The target is a DUF1492 domain-containing protein from Candidatus Pseudoruminococcus.

Target sequence: MTAKEYLMRIRNLDGFINAKIKEKSELEKQMTCLKSVQFGEKVKTSCSDNAQKTIDKIIDMRNEIDEEIDKLVDLKREVREKINRLSDNRFKSVLIDYYINGMTFDEIAEDIKYSRIHTIRIYGNALDVFEKMILNDIE

Starting nanobody, numbered sequentially along the chain: QVQLQESGGGLVEAGGSLRLSCLGSGLAPFLLSMGWFRQAPGKEREFVASIRFFGGSTNYADSVKGRFTISRDNAKNTVYLQMSSLKPEDTAVYYCAGKGFLGRIVWGQGTQVTVSS

Here is the predicted structure of the unmutated complex.
Amino acid sequence: MTAKEYLMRIRNLDGFINAKIKEKSELEKQMTCLKSVQFGEKVKTSCSDNAQKTIDKIIDMRNEIDEEIDKLVDLKREVREKINRLSDNRFKSVLIDYYINGMTFDEIAEDIKYSRIHTIRIYGNALDVFEKMILNDIE
Amino acid sequence: QVQLQESGGGLVEAGGSLRLSCLGSGLAPFLLSMGWFRQAPGKEREFVASIRFFGGSTNYADSVKGRFTISRDNAKNTVYLQMSSLKPEDTAVYYCAGKGFLGRIVWGQGTQVTVSS
Repeated sequence: MTAKEYLMRIRNLDGFINAKIKEKSELEKQMTCLKSVQFGEKVKTSCSDNAQKTIDKIIDMRNEIDEEIDKLVDLKREVREKINRLSDNRFKSVLIDYYINGMTFDEIAEDIKYSRIHTIRIYGNALDVFEKMILNDIE
Repeated sequence: QVQLQESGGGLVEAGGSLRLSCLGSGLAPFLLSMGWFRQAPGKEREFVASIRFFGGSTNYADSVKGRFTISRDNAKNTVYLQMSSLKPEDTAVYYCAGKGFLGRIVWGQGTQVTVSS
């Protein structure tokens, strides 16, 4: 496995984090509906009759989702800290923007005021330096 | 989160062989290396073997070189320790360990290996 392949897995974590946030939002909607039933308010017919036990289970599920999101965010933070150990500011910016912030090369090029082709060249050089750094730090 | 689960421990006669397995789940694909440590009763935990995920290089403790082999199946997120020519002094709880970017170590629950004379 190369450093590029590993960092691409990190870039792909945004999709998993977003999916977990959506799952949490759906649980919060269910809990709001169930609390309305519990207090005798008129609600959608899809609400559960066993509101309190169901609310407790939903709270547990929400807390588990929050813990999972926190661990994914912490993993991204660890990788960001490793990239920030590079000495060249252009290398740091391009790797963070691409792999951590999920930006396209066009967006990065606008931000750093270089051409797309030059931005991709900086990216390739940054990857090479980063790979050498993590190989020296392993173990 | 990373979870490591060992298996394959047991009782074996001196000169025998065992294969330990360590299954990684959750964020285990994001580890940079995995390895094995062991702890005999009343002793400190000691390094046995490791494998780096980048480049696949292996390291062994001098006490196990030539007898133990570490390997990895990336598709299964599993690391193996093939133990051969076992000696009574190899008796210990064997722990799987994984290491991430910032040097954090994750430990498995351990599996007992007992080598009878």

All structures and binding outcomes here are computed predictions, not assay measurements.

## Mutant 1: R52K

R52K is predicted to leave binding about as it is. The starting nanobody has no reliable placement on the target, so there are no old contacts to compare. In the mutant, Lys52 in CDR2 keeps the positive charge and rests against the target's Ile138. The starting design remains the parent.

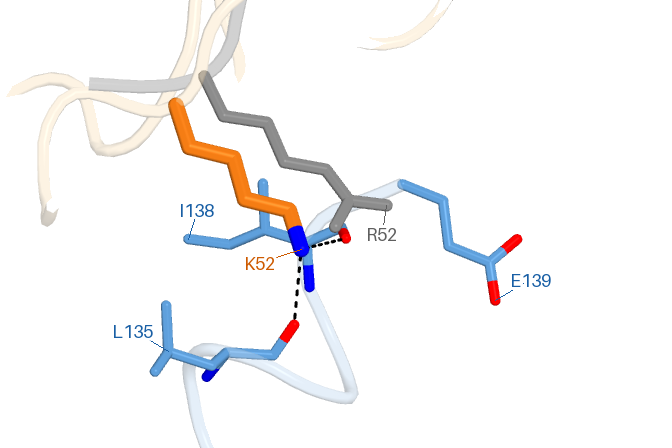
R52K near the target's Leu135, Ile138 and Glu139, with the old side chain gray, the new one orange and target residues blue. Only one of the repeated predictions is pictured each time, with dashes for its possible hydrogen bonds; the discussion ignores those that don't recur across predictions.

## Mutant 2: F30N and F54I

With F30N and F54I, affinity is estimated to be lower than the parent's. The swaps remove aromatic rings from CDR1 and CDR2. Neither design docks convincingly, so contacts cannot explain the drop, and both swaps are set aside.

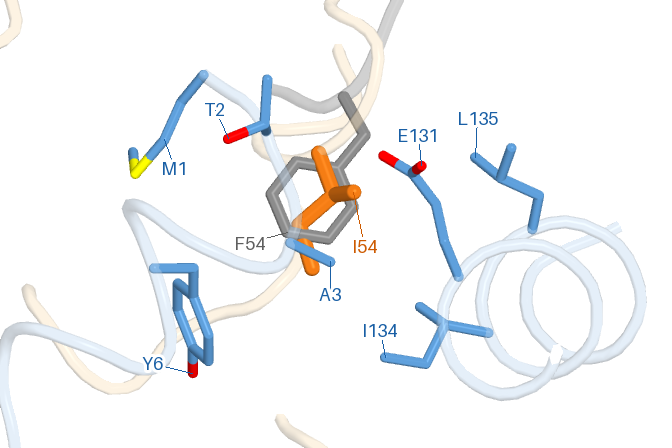
F54I near the target's Met1, Ala3, Tyr6 and Ile134.

## Mutant 3: P29G and F101L

The binder bearing P29G and F101L outperforms the parent in predicted binding. A credible complex emerges: the backbone of Gly29 in CDR1 hydrogen-bonds to the target's Arg9, while Leu101 in CDR3 nestles against its Val79, Lys82 and Ile134. Glycine frees a backbone that proline constrains, and leucine suits a largely nonpolar patch, so either may help. This becomes the parent.

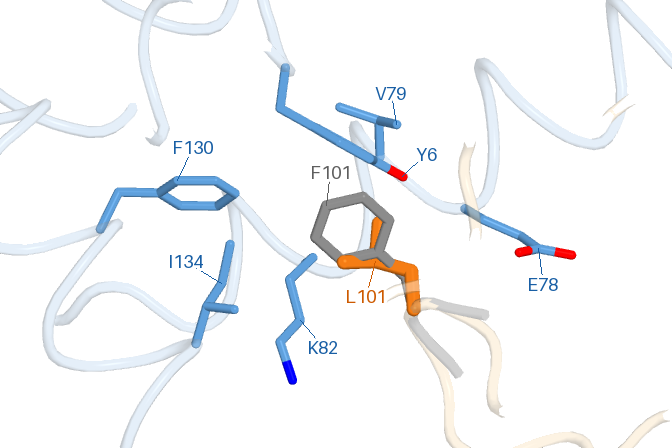
F101L near the target's Val79, Lys82 and Ile134.

## Mutant 4: F53A

Per the model, F53A probably does not alter affinity. CDR2 residue 53 forms a backbone-to-backbone hydrogen bond with the target's Met1, which alanine makes just as phenylalanine does. The parent is unchanged.

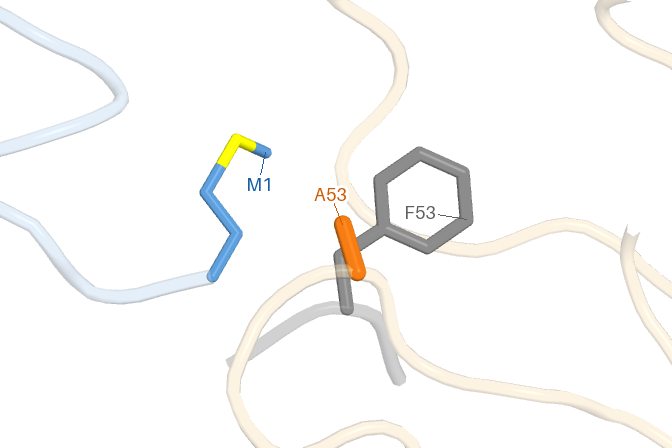
F53A beside the target's Met1.

## Mutant 5: F54L

After F54L, the binder is expected to hold on about as tightly as the parent. Leu54 keeps the ring's contacts with the target's Met1, Thr2, Ala3 and Ile134 but lets go of Tyr6. The binder's Leu32 loses the target's Ile134, while its Gly55 gains a backbone hydrogen bond with Met1. These changes may cancel, and the swap is not kept.

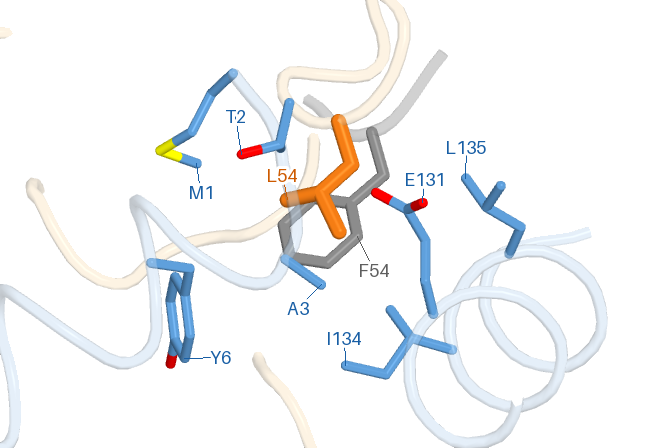
F54L near the target's Met1, Thr2, Ala3, Tyr6 and Ile134.

## Mutant 6: R52K and L101F

What R52K and L101F do to predicted binding is weaken it. Lys52 still touches the target's Ile138 but lacks arginine's salt bridge to Glu139, and the binder's Phe53 loses its backbone bond to the target's Met1. Phe101 actually adds contacts with the target's Tyr6 and Phe130 and a backbone hydrogen bond to Lys82, so touching more residues is no guarantee of improvement. Both swaps are dropped.

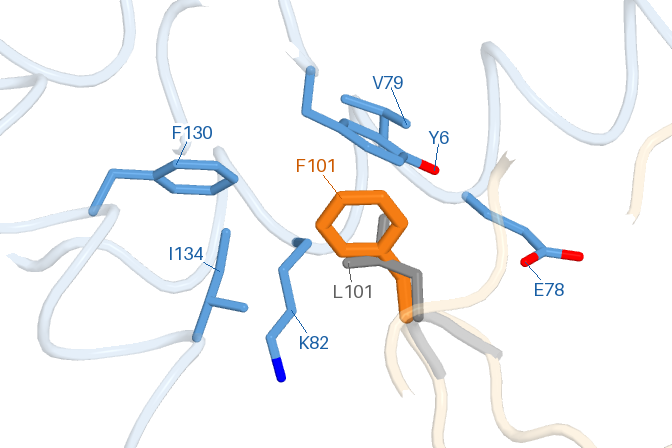
L101F near the target's Tyr6, Val79, Lys82, Phe130 and Ile134.

## Mutant 7: F30W and L101N

The F30W and L101N mutant's affinity is estimated to be far below the parent's. In the parent, Phe30 lies against the target's Tyr6, Arg9, Ile10 and Leu75, and Leu101 fills the patch around Val79. The mutant has no dependable binding position. A polar asparagine seems ill suited to that patch, though this pair alone cannot assign blame. Neither swap is kept.

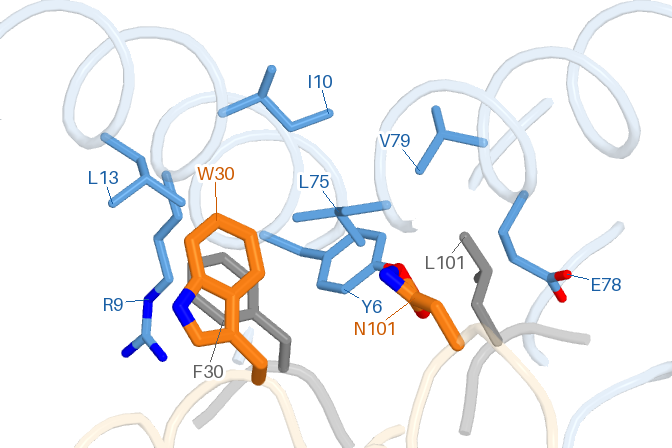
F30W and L101N near the target's Tyr6, Arg9, Ile10, Leu75 and Val79.

## Mutant 8: F30W and G100K

The binder bearing F30W and G100K is predicted to outperform the parent. Gly100 in CDR3 has no lasting contact, whereas Lys100 forms a salt bridge with the target's Glu78, which the binder's Leu101 now touches too. Trp30 keeps the backbone hydrogen bond to the target's Tyr6 and packs against Tyr6, Arg9 and Leu75, but loses Ile10; the binder's Leu32 also slips off Tyr6.

The charge pair is a plausible source of the gain, although neither swap is tested alone. Tryptophan is evidently tolerated, which points to L101N as the trouble in the previous mutant. This is the new parent.

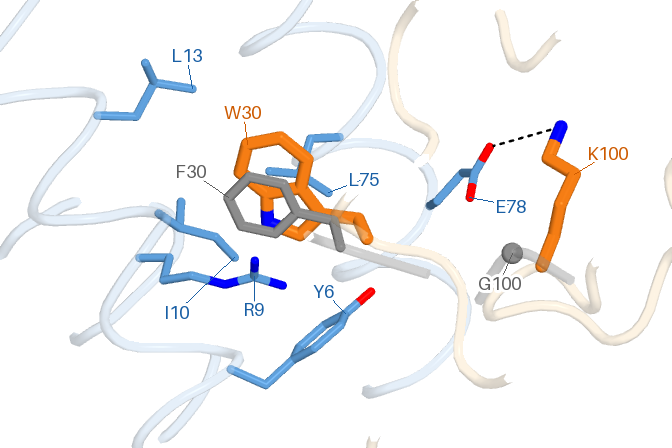
F30W and G100K near the target's Tyr6, Arg9, Leu75 and Glu78.

## Mutant 9: F53A

Per the model, F53A probably lowers this parent's affinity. Both phenylalanine and alanine only graze the target's Met1, so the contacts offer no explanation. A swap that is neutral in one background can cost something in another. Phe53 stays.

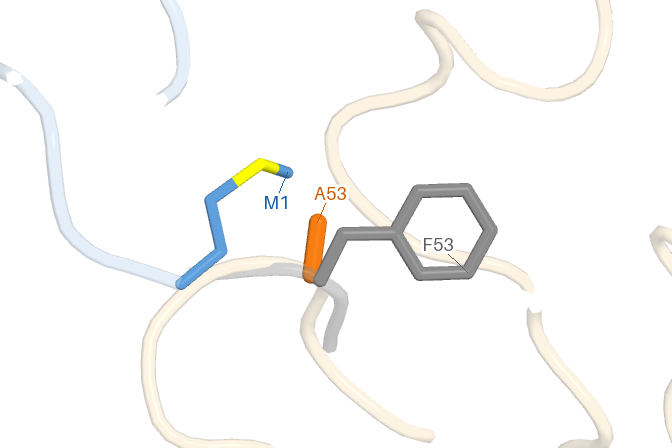
F53A next to the target's Met1.

## Mutant 10: F54I

After F54I, the binder is expected to grip more tightly than the parent. Ile54 gives up the target's Thr2 and Ala3 but keeps Tyr6 and Ile134. The binder's Leu32 regains Tyr6, and its Arg52 trades the salt bridge with the target's Glu139 for a hydrogen bond to the backbone of Leu135. Since leucine brought no gain in an earlier parent, isoleucine's shape may be what lets the neighbors settle. This becomes the parent.

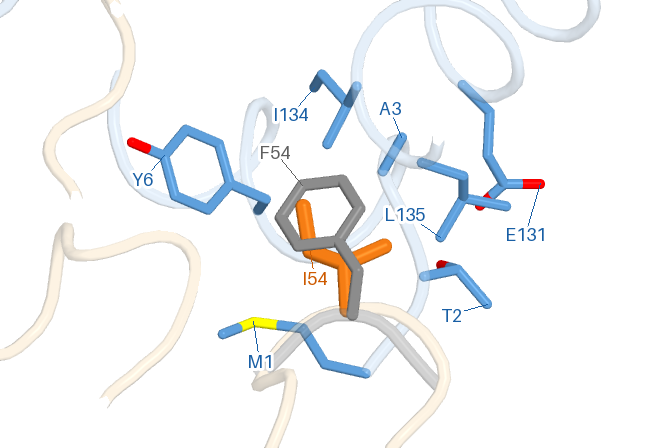
F54I near the target's Thr2, Ala3, Tyr6, Ile134 and Leu135.

## Mutant 11: W30M and K99N

W30M and K99N are predicted to weaken binding greatly. Met30 retains most of tryptophan's contacts but misses the target's Ile10, which Trp30 reaches in this parent. In CDR3, Lys99 hydrogen-bonds to the backbone of the target's Asp137, whereas the shorter Asn99 merely brushes Ile138.

The binder's Leu101 also loses a backbone bond to the target's Lys82, and its Arg72 comes near the like-charged target Arg9. These changes may outweigh a new contact between the binder's Ile54 and the target's Glu131. Both swaps are dropped.

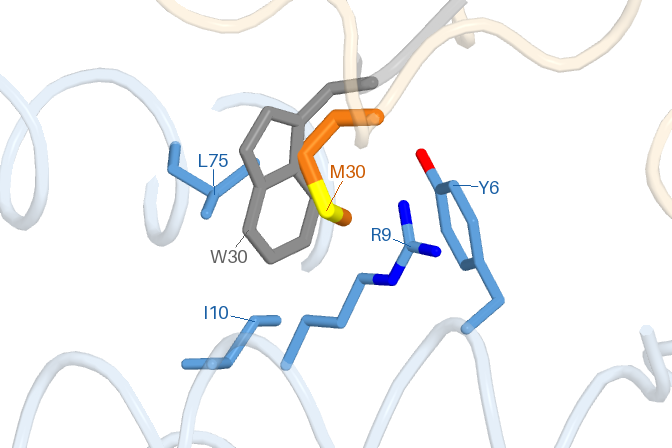
W30M near the target's Tyr6, Arg9, Ile10 and Leu75.

## Mutant 12: I54V and L101G

With I54V and L101G, estimated affinity falls far below the parent's, and the complex becomes uncertain. Both original side chains press on the target's Tyr6 and Ile134, with Leu101 also reaching Glu78, Val79 and Lys82. Trimming one and deleting the other probably hollows out the interface. The parent stands.

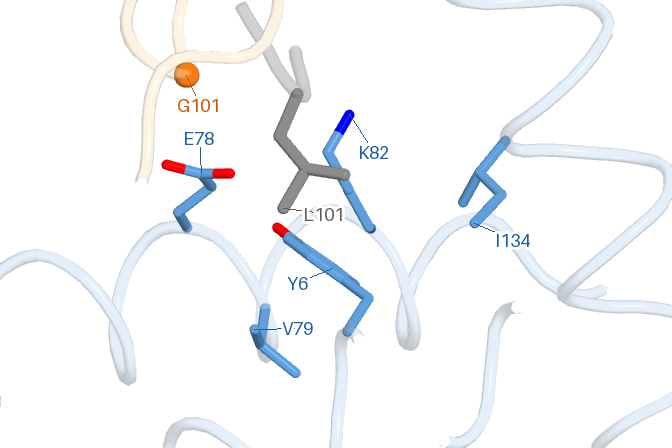
L101G near the target's Tyr6, Glu78, Val79, Lys82 and Ile134.

## Mutant 13: G103L

The binder bearing G103L underperforms the parent in predicted binding. Gly103 in CDR3 hardly meets the target's Glu139, while Leu103 leans on Asp137, a poor partner for a greasy side chain. The binder's Arg52 and Lys99 lose their hydrogen bonds to the target backbone, and its Leu101 loses the target's Ile134, suggesting that the bulk displaces the loops. Glycine stays.

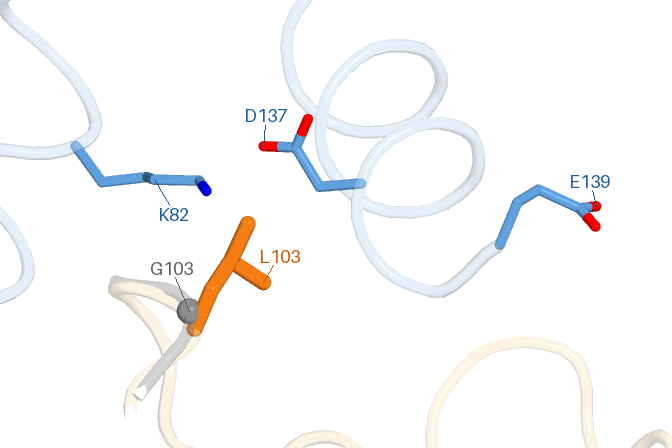
G103L near the target's Lys82, Asp137 and Glu139.

## Mutant 14: I54M and L101W

Per the model, I54M and L101W probably lower affinity sharply. The parent's packing on the target's Tyr6 and Ile134 gives way to no trustworthy arrangement. Tryptophan may be too large for leucine's site, though methionine could share the blame. Neither is kept.

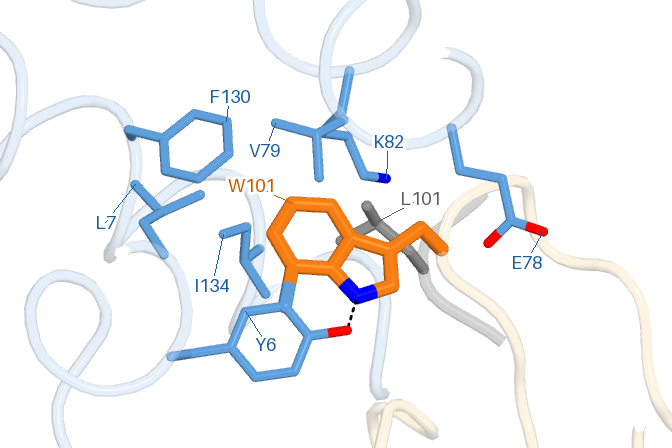
L101W near the target's Tyr6, Val79, Lys82, Phe130 and Ile134.

## Mutant 15: L32I

After L32I, the binder is expected to hold on more tightly than the parent. Ile32 in CDR1 keeps leucine's contacts with the target's Tyr6 and Ile134 and adds Ile138, although the binder's Leu101 loses the target's Glu78. Moving the side chain's branch point seems to improve the fit to this hydrophobic surface. This becomes the parent.

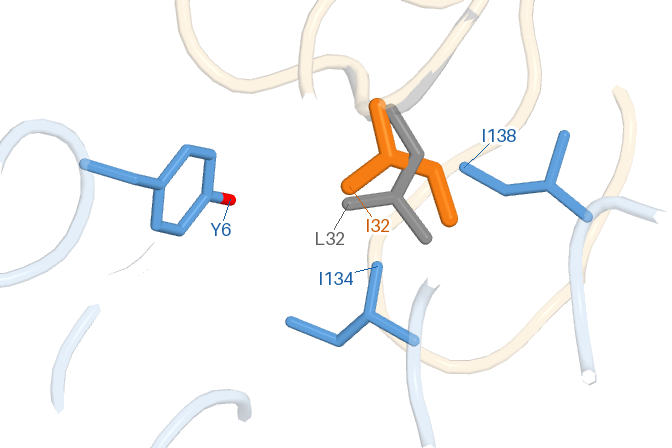
L32I near the target's Tyr6, Ile134 and Ile138.

## Mutant 16: L101R

What L101R does to predicted binding is weaken it severely, leaving no reliable docking. Leu101 sits among the target's Tyr6, Val79, Lys82 and Ile134. Arginine would probably bury a positive charge there, beside the already positive Lys82. Leucine stays.

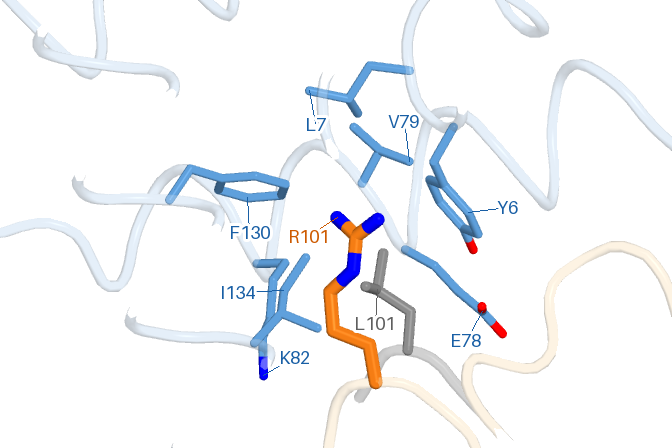
L101R laid onto the parent's pose, near the target's Tyr6, Val79, Lys82 and Ile134.

## What the predictions favor

The best design is mutant 15, which carries P29G, F30W, L32I, F54I, G100K and F101L. It has a confidently modelled interface and is predicted to bind far better than the start.

Final sequence: QVQLQESGGGLVEAGGSLRLSCLGSGLAGWLISMGWFRQAPGKEREFVASIRFIGGSTNYADSVKGRFTISRDNAKNTVYLQMSSLKPEDTAVYYCAGKKLLGRIVWGQGTQVTVSS

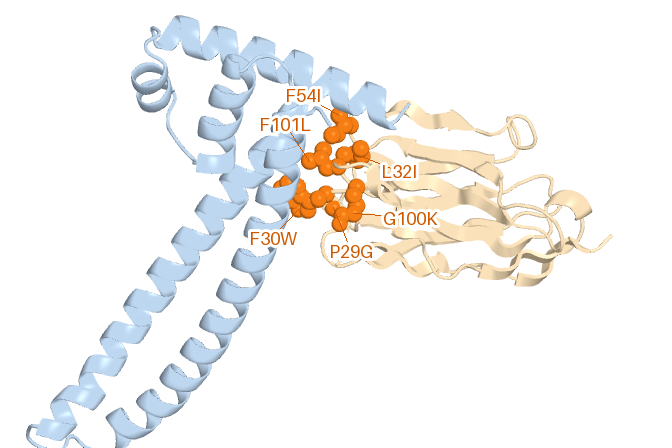
The final complex, with the target pale blue, the binder pale orange and side chains that differ from the start as orange spheres.

The predictions favor medium-sized aliphatic side chains around the target's Tyr6 and Ile134: isoleucine at binder positions 32 and 54, and leucine at 101. An aromatic residue at 30 covers the target's Tyr6, Arg9, Ile10 and Leu75. At the flanks, the binder's Leu27 meets the target's Lys71 and Leu75, and its Leu102 meets Glu78, Glu81 and Lys82, though neither is varied.

Around this core, the favored binder has long, positive side chains: Lys100 for the target's Glu78, Lys99 for the backbone of Asp137, and Arg52 against Ile138 and Glu139. Its own backbone bonds to the target's Arg9 through Gly29, and to Met1 through Phe53 and Gly55.

Position 101 appears the least forgiving, since every mutant that replaces its leucine with a polar, charged, tiny or aromatic residue fares worse, although only arginine is tested alone. The predictions also argue against adding bulk at 103, trimming Phe53 in the improved binder, and giving up Trp30 and Lys99 together.